# A nanobody against the mixed surface of NlpE

The site on the copper resistance protein NlpE from Uruburuella poses a problem of mixed chemistry. Its strands and loops put aromatic and aliphatic side chains among both acidic and basic ones, so a binder has to cover greasy surface without stranding the charges beside it.

The target sequence, which may be one domain of the protein, is: MSRFKTLFYPLAAAWALAACAAPSAPTAPVAPDMHNARISLDWAGTYQGTLPCASCSGIRTELILRDNGSYDLRETYLGNPQTAFEGRGTFSWNPAGDTVTLYRDGRSYFVGENHLIALDADGRRVEGALAEAYILQKTH

The starting nanobody is: QVQLVESGGGLVQVGGSLRLSCVVSGSISRVYLIGWYRQAPGKRREMVADISYNGETDYAGSVKGRFTISRDNAKKTSYLQMNNVKPEDTGVYYCRLRNFGDYWGQGTQVTVSS

In silico complex, binder last:
């Protein structure tokens, strides 16, 4: 693969002047994309969404991340009957500072600006048509 | 697919002991948080204990000091040691795992008799 052919040309077509010649080009609507979200984002807060469920109609999820490194997790497994889980503990950052893992629960989340992306058991993002379904939005 | 199979239930006398097992099988690389729940006749299913991958435990107040949850990560198995059982411990015991799905075992009956 030649970075010379594909990466440069398409980016140049859309953002030809974004690198050096771009006139302080307007920041993309995403965070400074360098990121170490731990240092550069306002990540503490409450996140909510309804995640896909292999055994039910959805998982209504609320995750609270606190500045002191603690979390609260609430999950409601939607169906008939509904079931629920509540958990708490501490979370840790990966070395890159872009992903948190809930110590007791063991689940991981990529930390974006005002959202989290729930990762699979191997720490990977879900791809394809359902990728957006794994986003938890910051509500506070 | 992920499957959970409980075993070890049965009849036990008040004050006695019983050990339940939950084996997790299927295409899953790690078994994170495993929980034990129970349901008595006519009552709602309630949490009994859970254990994290790293061995951190939590217990319902009604079983603290009498029940001990443990796990063997190599065997993908959780154990619930039930000591000094009481009549109110009678019920069906289920293990539970969450992994973008809410997975339950079939349950194992525990009956405490006097």
């Amino acid at each position: 693969m030649s970075r010379f052919k594909t990466l440069f040309y398409p980016l140049a077509a859309a953002w030809a002047l974004a690198a050096c010649a771009a006139p302080s080009a307007p920041t993309a609507p995403v965070a400074p994309d360098m990121h170490n979200a731990r240092i550069s984002l306002d990540w503490a807060g409450t996140y909510q969404g309804t995640l896909p469920c292999a055994s039910c109609s959805g998982i209504r999820t609320e995750l609270i991340l606190r500045d002191n490194g603690s979390y609260d997790l609430r999950e409601t497994y939607l169906g008939n009957p509904q079931t629920a889980f509540e958990g708490r503990g501490t979370f840790s950052w990966n070395p890159a500072g872009d992903t948190v893992t809930l110590y007791r629960d063991g689940r991981s989340y990529f930390v974006g600006e005002n959202h989290l992306i729930a990762l699979d058991a191997d720490g990977r993002r879900v791809e394809g048509a359902l990728a957006e379904a794994y986003i938890l939005q910051k509500t506070h | 697919q992920v499957q959970l199979v409980e075993s070890g239930g049965g009849l036990v006398q008040v004050g006695g002991s019983l050990r339940l097992s939950c084996v997790v099988s299927g295409s899953i690389s790690r078994v994170y948080l495993i929980g034990w729940y129970r349901q008595a006749p006519g009552k709602r299913r309630e949490m009994v204990a859970d254990i994290s991958y790293n061995g951190e435990t939590d217990y319902a107040g009604s079983v603290k000091g009498r029940f001990t949850i443990s796990r063997d990560n190599a065997k993908k198995t959780s154990y619930l040691q039930m000591n000094n059982v009481k009549p109110e411990d009678t019920g069906v015991y289920y293990c539970r795992l969450r992994n973008f799905g809410d997975y339950w075992g079939q349950g194992t009956q525990v009956t405490v008799s006097s």

Numbering runs sequentially along each chain, with no antibody scheme. Structures and binding outcomes alike are predictions from a modelled interface, not measurements. Each mutant carries one or more swaps in the binder and is compared with the reference, the best design so far.

## The starting footprint

After Y32V and D50W together, the predicted affinity for the target is much lower. In the reference, binder Y32 in CDR1 lies against target G106 and A121 and hydrogen bonds to the A121 backbone, while binder D50 in CDR2 forms a salt bridge with target R104. Valine has little of tyrosine's reach, and tryptophan has no charge to offer an arginine. Either could matter, but the mutant has no reliable pose and the swaps cannot be separated.

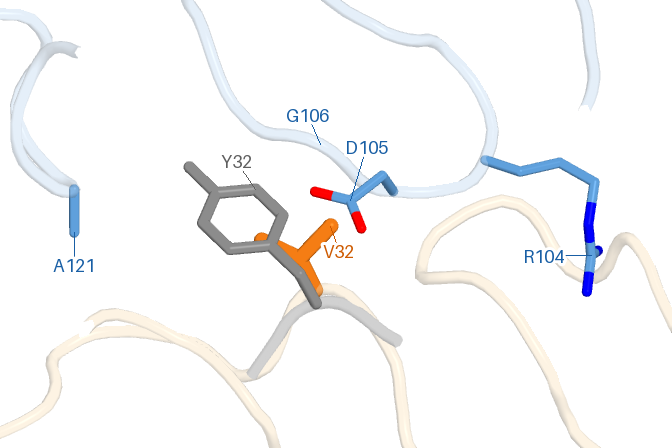
Y32V, laid onto the earlier pose near target R104, D105, G106 and A121, with the old side chain gray, the new one orange and target residues blue. Here and below, any dashes link polar atoms that lie close in one sampled model; the discussion ignores those that don't recur across predictions.

With D102E in CDR3, the binder is predicted to underperform the reference. Binder D102 rests on target Y77, hydrogen bonds to T83 and uses its backbone to bond to S55. Glutamate keeps the charge and adds a methylene, yet the mutant does not settle into a trustworthy pose, so there are no new contacts to explain the loss.

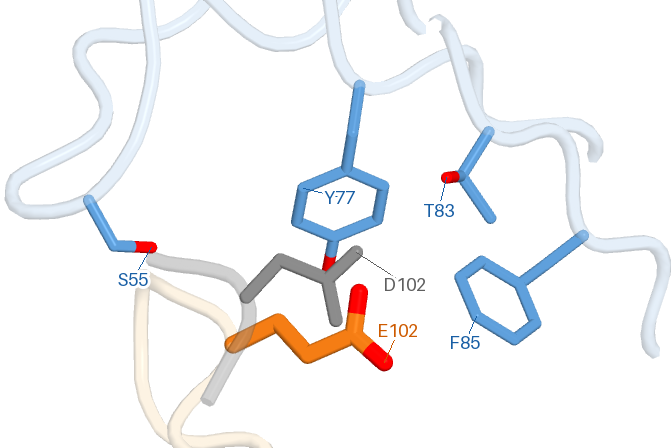
D102E with target S55, Y77, T83 and F85.

T57I in CDR2 likely disfavors complex formation. Binder T57 only grazes target R104, and isoleucine trades its hydroxyl for more hydrocarbon. The placement of this mutant is also uncertain, and so marginal a contact does not account for the result. The starting design remains the reference.

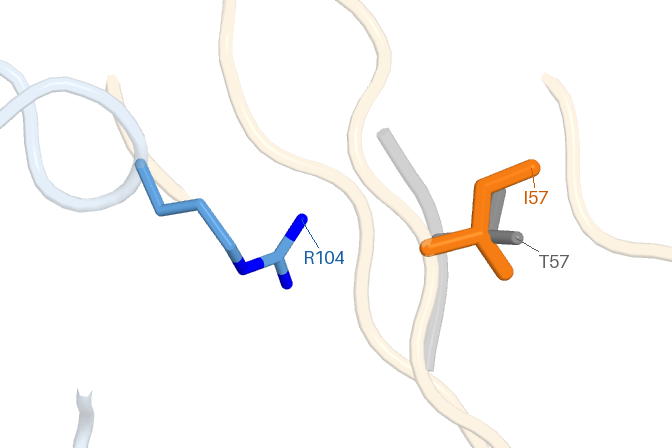
T57I, laid onto the earlier pose, beside target R104.

## CDR2 and the target's Y103–R104 loop

S52G sends the predicted affinity sharply up. Binder S52 sits against target R104, whereas glycine hardly reaches it. Elsewhere, binder F100 gains packing on target R107 and A121. The binder also gives up hydrogen bonds from S29 to target D122 and from the E56 backbone to target R104, along with the packing of N54 on target Y103. My inference is that removing the side chain leaves room for the arginine, or frees the CDR2 backbone, and lets the nanobody seat differently. This mutant becomes the reference.

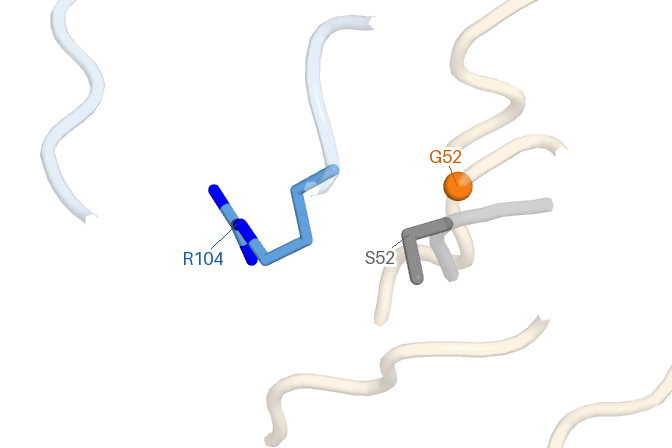
S52G beside target R104.

After E56Q, the computed affinity is about the same. Binder E56 lies against target Y103 and R104, and glutamine does likewise. Despite the nearby arginine, the negative charge seems dispensable here. The reference keeps E56.

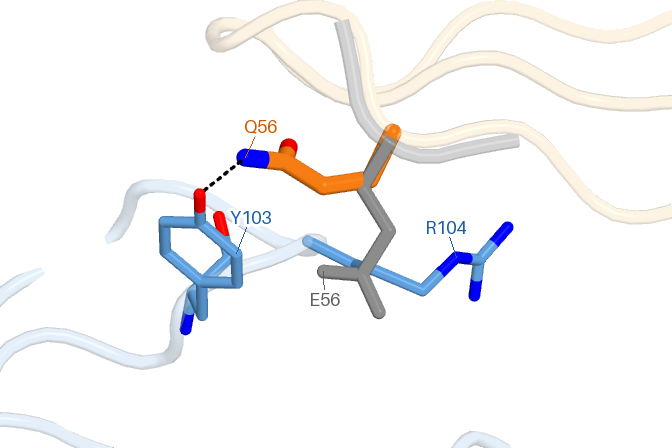
E56Q with target Y103 and R104.

Given N54W and R96S together, the binder is predicted to fall far short of the reference. In CDR2, tryptophan turns a glancing contact with target Y103 into packing on T101, Y103 and G106. In CDR3, however, binder R96 hydrogen bonds to the backbone of target A84 and lies on F85, and serine keeps no steady contact. Binder L33 also leaves target F85, and binder R98 loses its hydrogen bond to target Y77 and its salt bridge with D105. The added packing apparently cannot pay for these losses, though neither swap can be blamed alone.

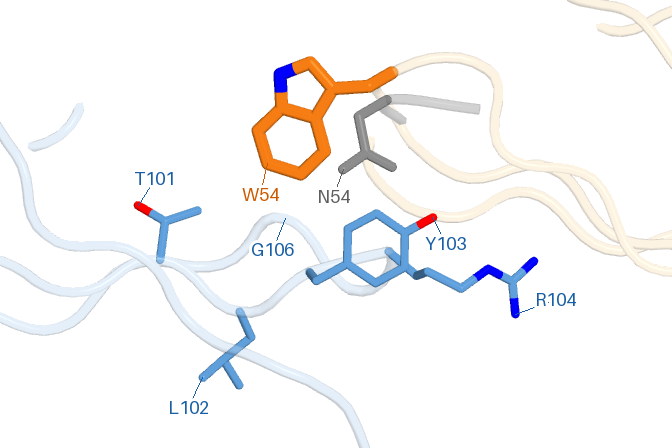
N54W with target T101, L102, Y103, R104 and G106.

E56Y likely leaves complex formation about as it is. Tyrosine covers the same target residues as glutamate, Y103 and R104, and binder N54 picks up a hydrogen bond to the backbone of target Y103. With an acid, an amide and an aromatic ring all performing alike, this position seems to need only a side chain that reaches the loop. The swap is not kept.

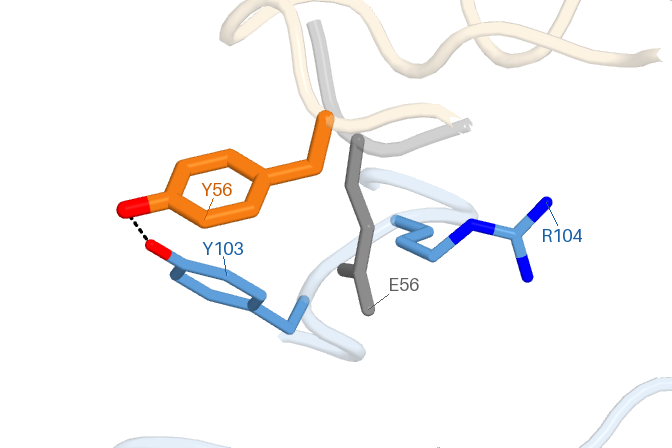
E56Y with target Y103 and R104.

D50Y brings the predicted affinity steeply down. The salt bridge from binder D50 to target R104 disappears, and the tyrosine lies on target F85 instead. Binder D58 moves against target R104, while binder R98 gains packing on target Y77 but comes close to the like-charged R107. Binder F100 loses its packing on target D120 and A121. This suggests that the aspartate helps set the register of the interface and that a bulky neutral ring cannot stand in for it, which also fits the earlier mutant containing D50W.

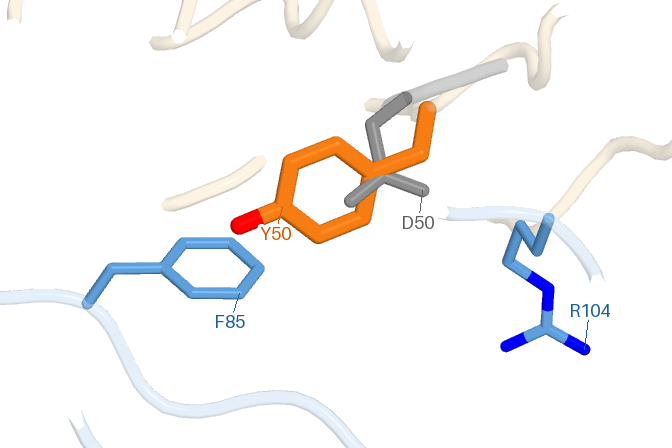
D50Y with target F85 and R104.

## CDR1 and CDR3 along the strands

After V31I and L33Q in CDR1, the predicted affinity is higher. Binder position 31 makes no steady target contact with either side chain. Binder L33 touches target F85 and R104, and glutamine retains only the contact with F85. The gains lie nearby: binder R30 hydrogen bonds to the backbone of target A121 and forms a salt bridge with D122, and binder Y53 makes a backbone-to-backbone hydrogen bond with target R104. The pair may help the loops settle, and an amide may suit these charged surroundings, but neither swap is isolated. Both enter the reference.

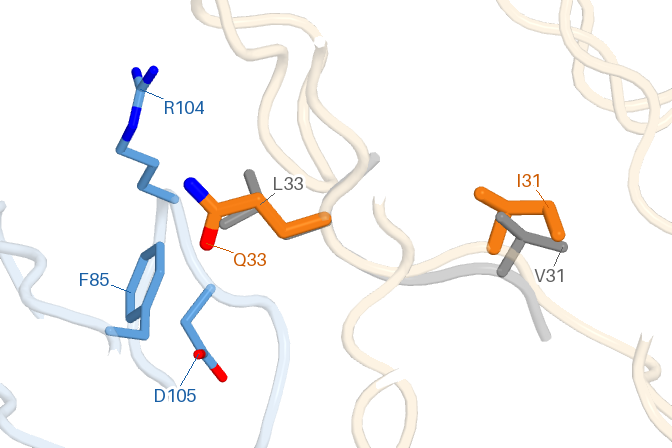
L33Q and V31I with target F85, R104 and D105.

With D102E on this background, the binder is predicted to perform like the reference. Glutamate preserves the aspartate's contacts with target S55, Y77 and T83 and adds packing on T83. Binder N54 shifts its hydrogen bond from the side chain of target Y103 to its backbone. The same swap fares worse in the starting design, so its effect seems to depend on the rest of the binder. The reference keeps D102.

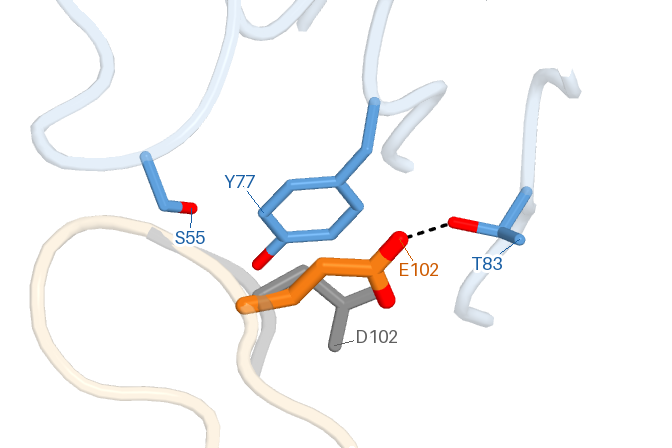
D102E with target S55, Y77 and T83.

F100W in CDR3 likely favors complex formation. Binder F100 lies against target R107, D120 and A121. The indole still touches R107 but now reaches L51, Y109 and A118 on the target's strands, and the backbone-to-backbone hydrogen bond with target A54 survives. Binder R98 exchanges its hydrogen bond to target Y77 for packing, binder R30 loses its salt bridge with target D122, and binder Q33 leaves target F85. Covering this hydrophobic patch with a larger ring plausibly outweighs those losses. W100 is carried forward.

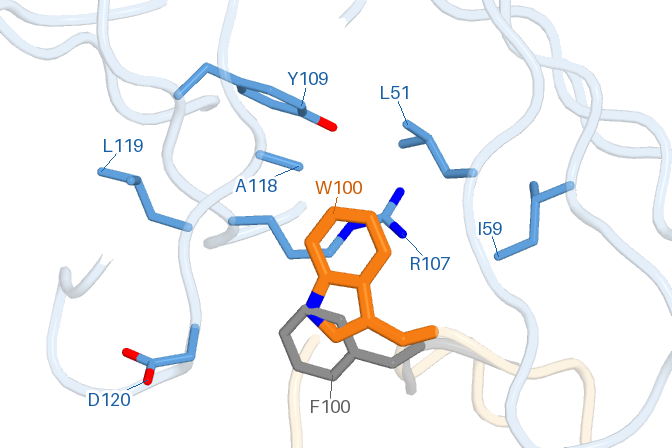
F100W with target L51, I59, R107, Y109, A118, L119 and D120.

R96F takes the predicted affinity down. Phenylalanine keeps the arginine's packing on target F85 but cannot hydrogen bond to the backbone of A84. Binder W104 joins in on target F85, binder N54 meets target R104 and binder D102 gains a hydrogen bond to target S55, while binder E56 slips off target Y103. Position 96 seems to need a long hydrogen-bond donor as well as bulk, a reading consistent with the mutant containing R96S.

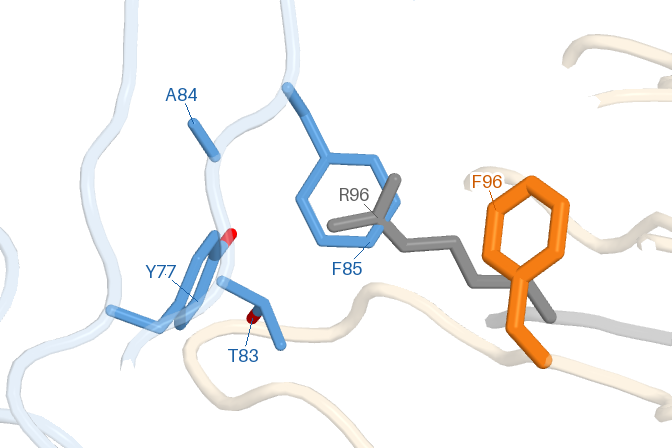
R96F with target Y77, T83, A84 and F85.

## Around the target's R104–R107 stretch

After Y32E, the expected affinity is lower. The ring of binder Y32 covers target G106 and R107, and glutamate replaces that packing with a salt bridge to R107. Binder R30 moves its hydrogen bond from the backbone of target A121 to that of G106. Binder Q33 returns to target F85, and binder R98 trades packing on target Y77 for a hydrogen bond. A flat ring probably suits the exposed backbone at a glycine, and a charge pair that must compete with water may not make up for it.

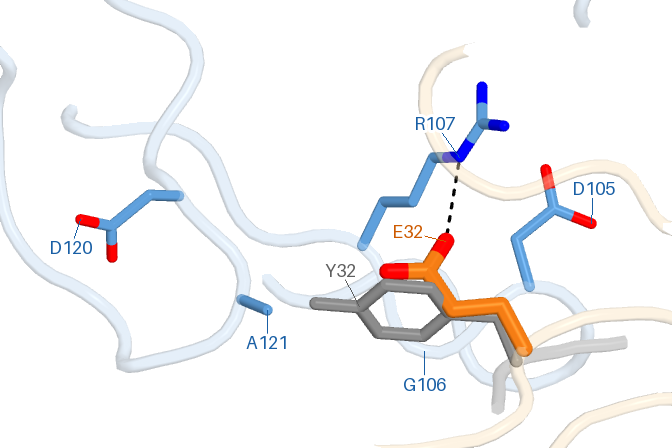
Y32E with target D105, G106, R107, D120 and A121.

Carrying R30N and W100G, the binder is predicted to do worse than the reference. Asparagine at binder position 30 still touches target A121 but loses the hydrogen bond to its backbone. Glycine at position 100 keeps the backbone bond to target A54 and gives up the packing on L51, R107, Y109 and A118. Uncovering that patch is a plausible cause, given F100W, though the arginine's share is unknown.

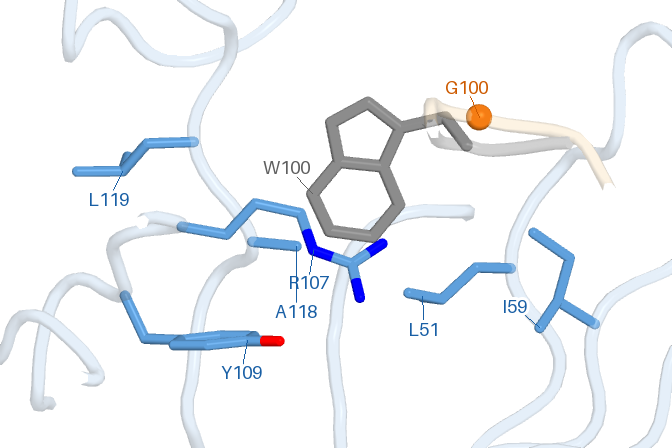
W100G with target L51, I59, R107, Y109, A118 and L119.

G52I likely works against complex formation. Isoleucine restores packing on target R104, which glycine only brushes, and binder E56 loses its own contact with that arginine. New hydrogen bonds from binder E56 to target Y103 and from binder R98 to target Y77 do not compensate. Both serine and isoleucine press on target R104 and both fare worse than glycine, which suggests that space or backbone freedom counts for more here than contact.

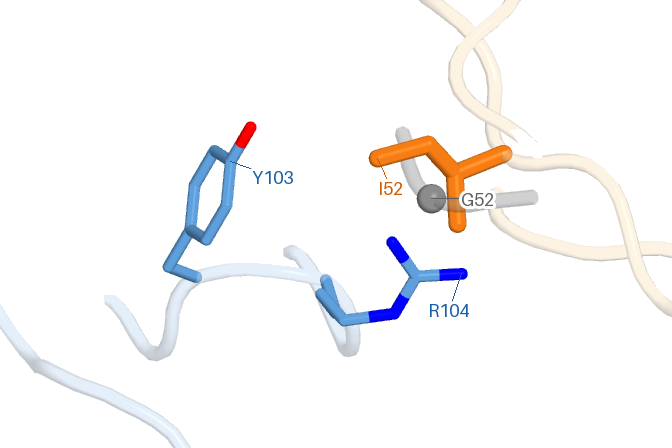
G52I with target Y103 and R104.

## What the target wants

The best design carries V31I, L33Q, S52G and F100W. It is predicted to bind far better than the start, and its interface is modelled with confidence.

Its sequence is: QVQLVESGGGLVQVGGSLRLSCVVSGSISRIYQIGWYRQAPGKRREMVADIGYNGETDYAGSVKGRFTISRDNAKKTSYLQMNNVKPEDTGVYYCRLRNWGDYWGQGTQVTVSS

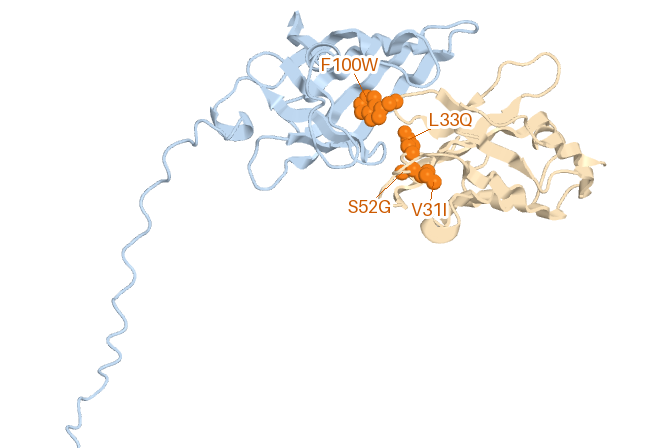
The final complex, with the target pale blue, the binder pale orange and side chains that differ from the start as orange spheres.

Around target R104, the predictions favor an aspartate at binder position 50 for the salt bridge and a glycine at 52, with binder Y53 bonding to the target backbone. Binder position 56 tolerates glutamate, glutamine or tyrosine. In CDR1 they favor tyrosine at 32 over target G106 and R107, while I31 and Q33 are supported only as a pair.

In CDR3 they favor tryptophan at 100 over target L51, Y109 and A118, and arginine at 96 to reach the backbone of target A84. Binder R98 pairs with target E75 and D105, and binder D102 meets target S55, Y77 and T83, although the first is never swapped and the second is only ever replaced by another acid.

The predictions argue against a bulky ring at binder position 50, serine or isoleucine at 52, an acid at 32 and the loss of the donor at 96. On this surface, a new salt bridge or extra packing tends not to pay when it displaces a well-matched contact.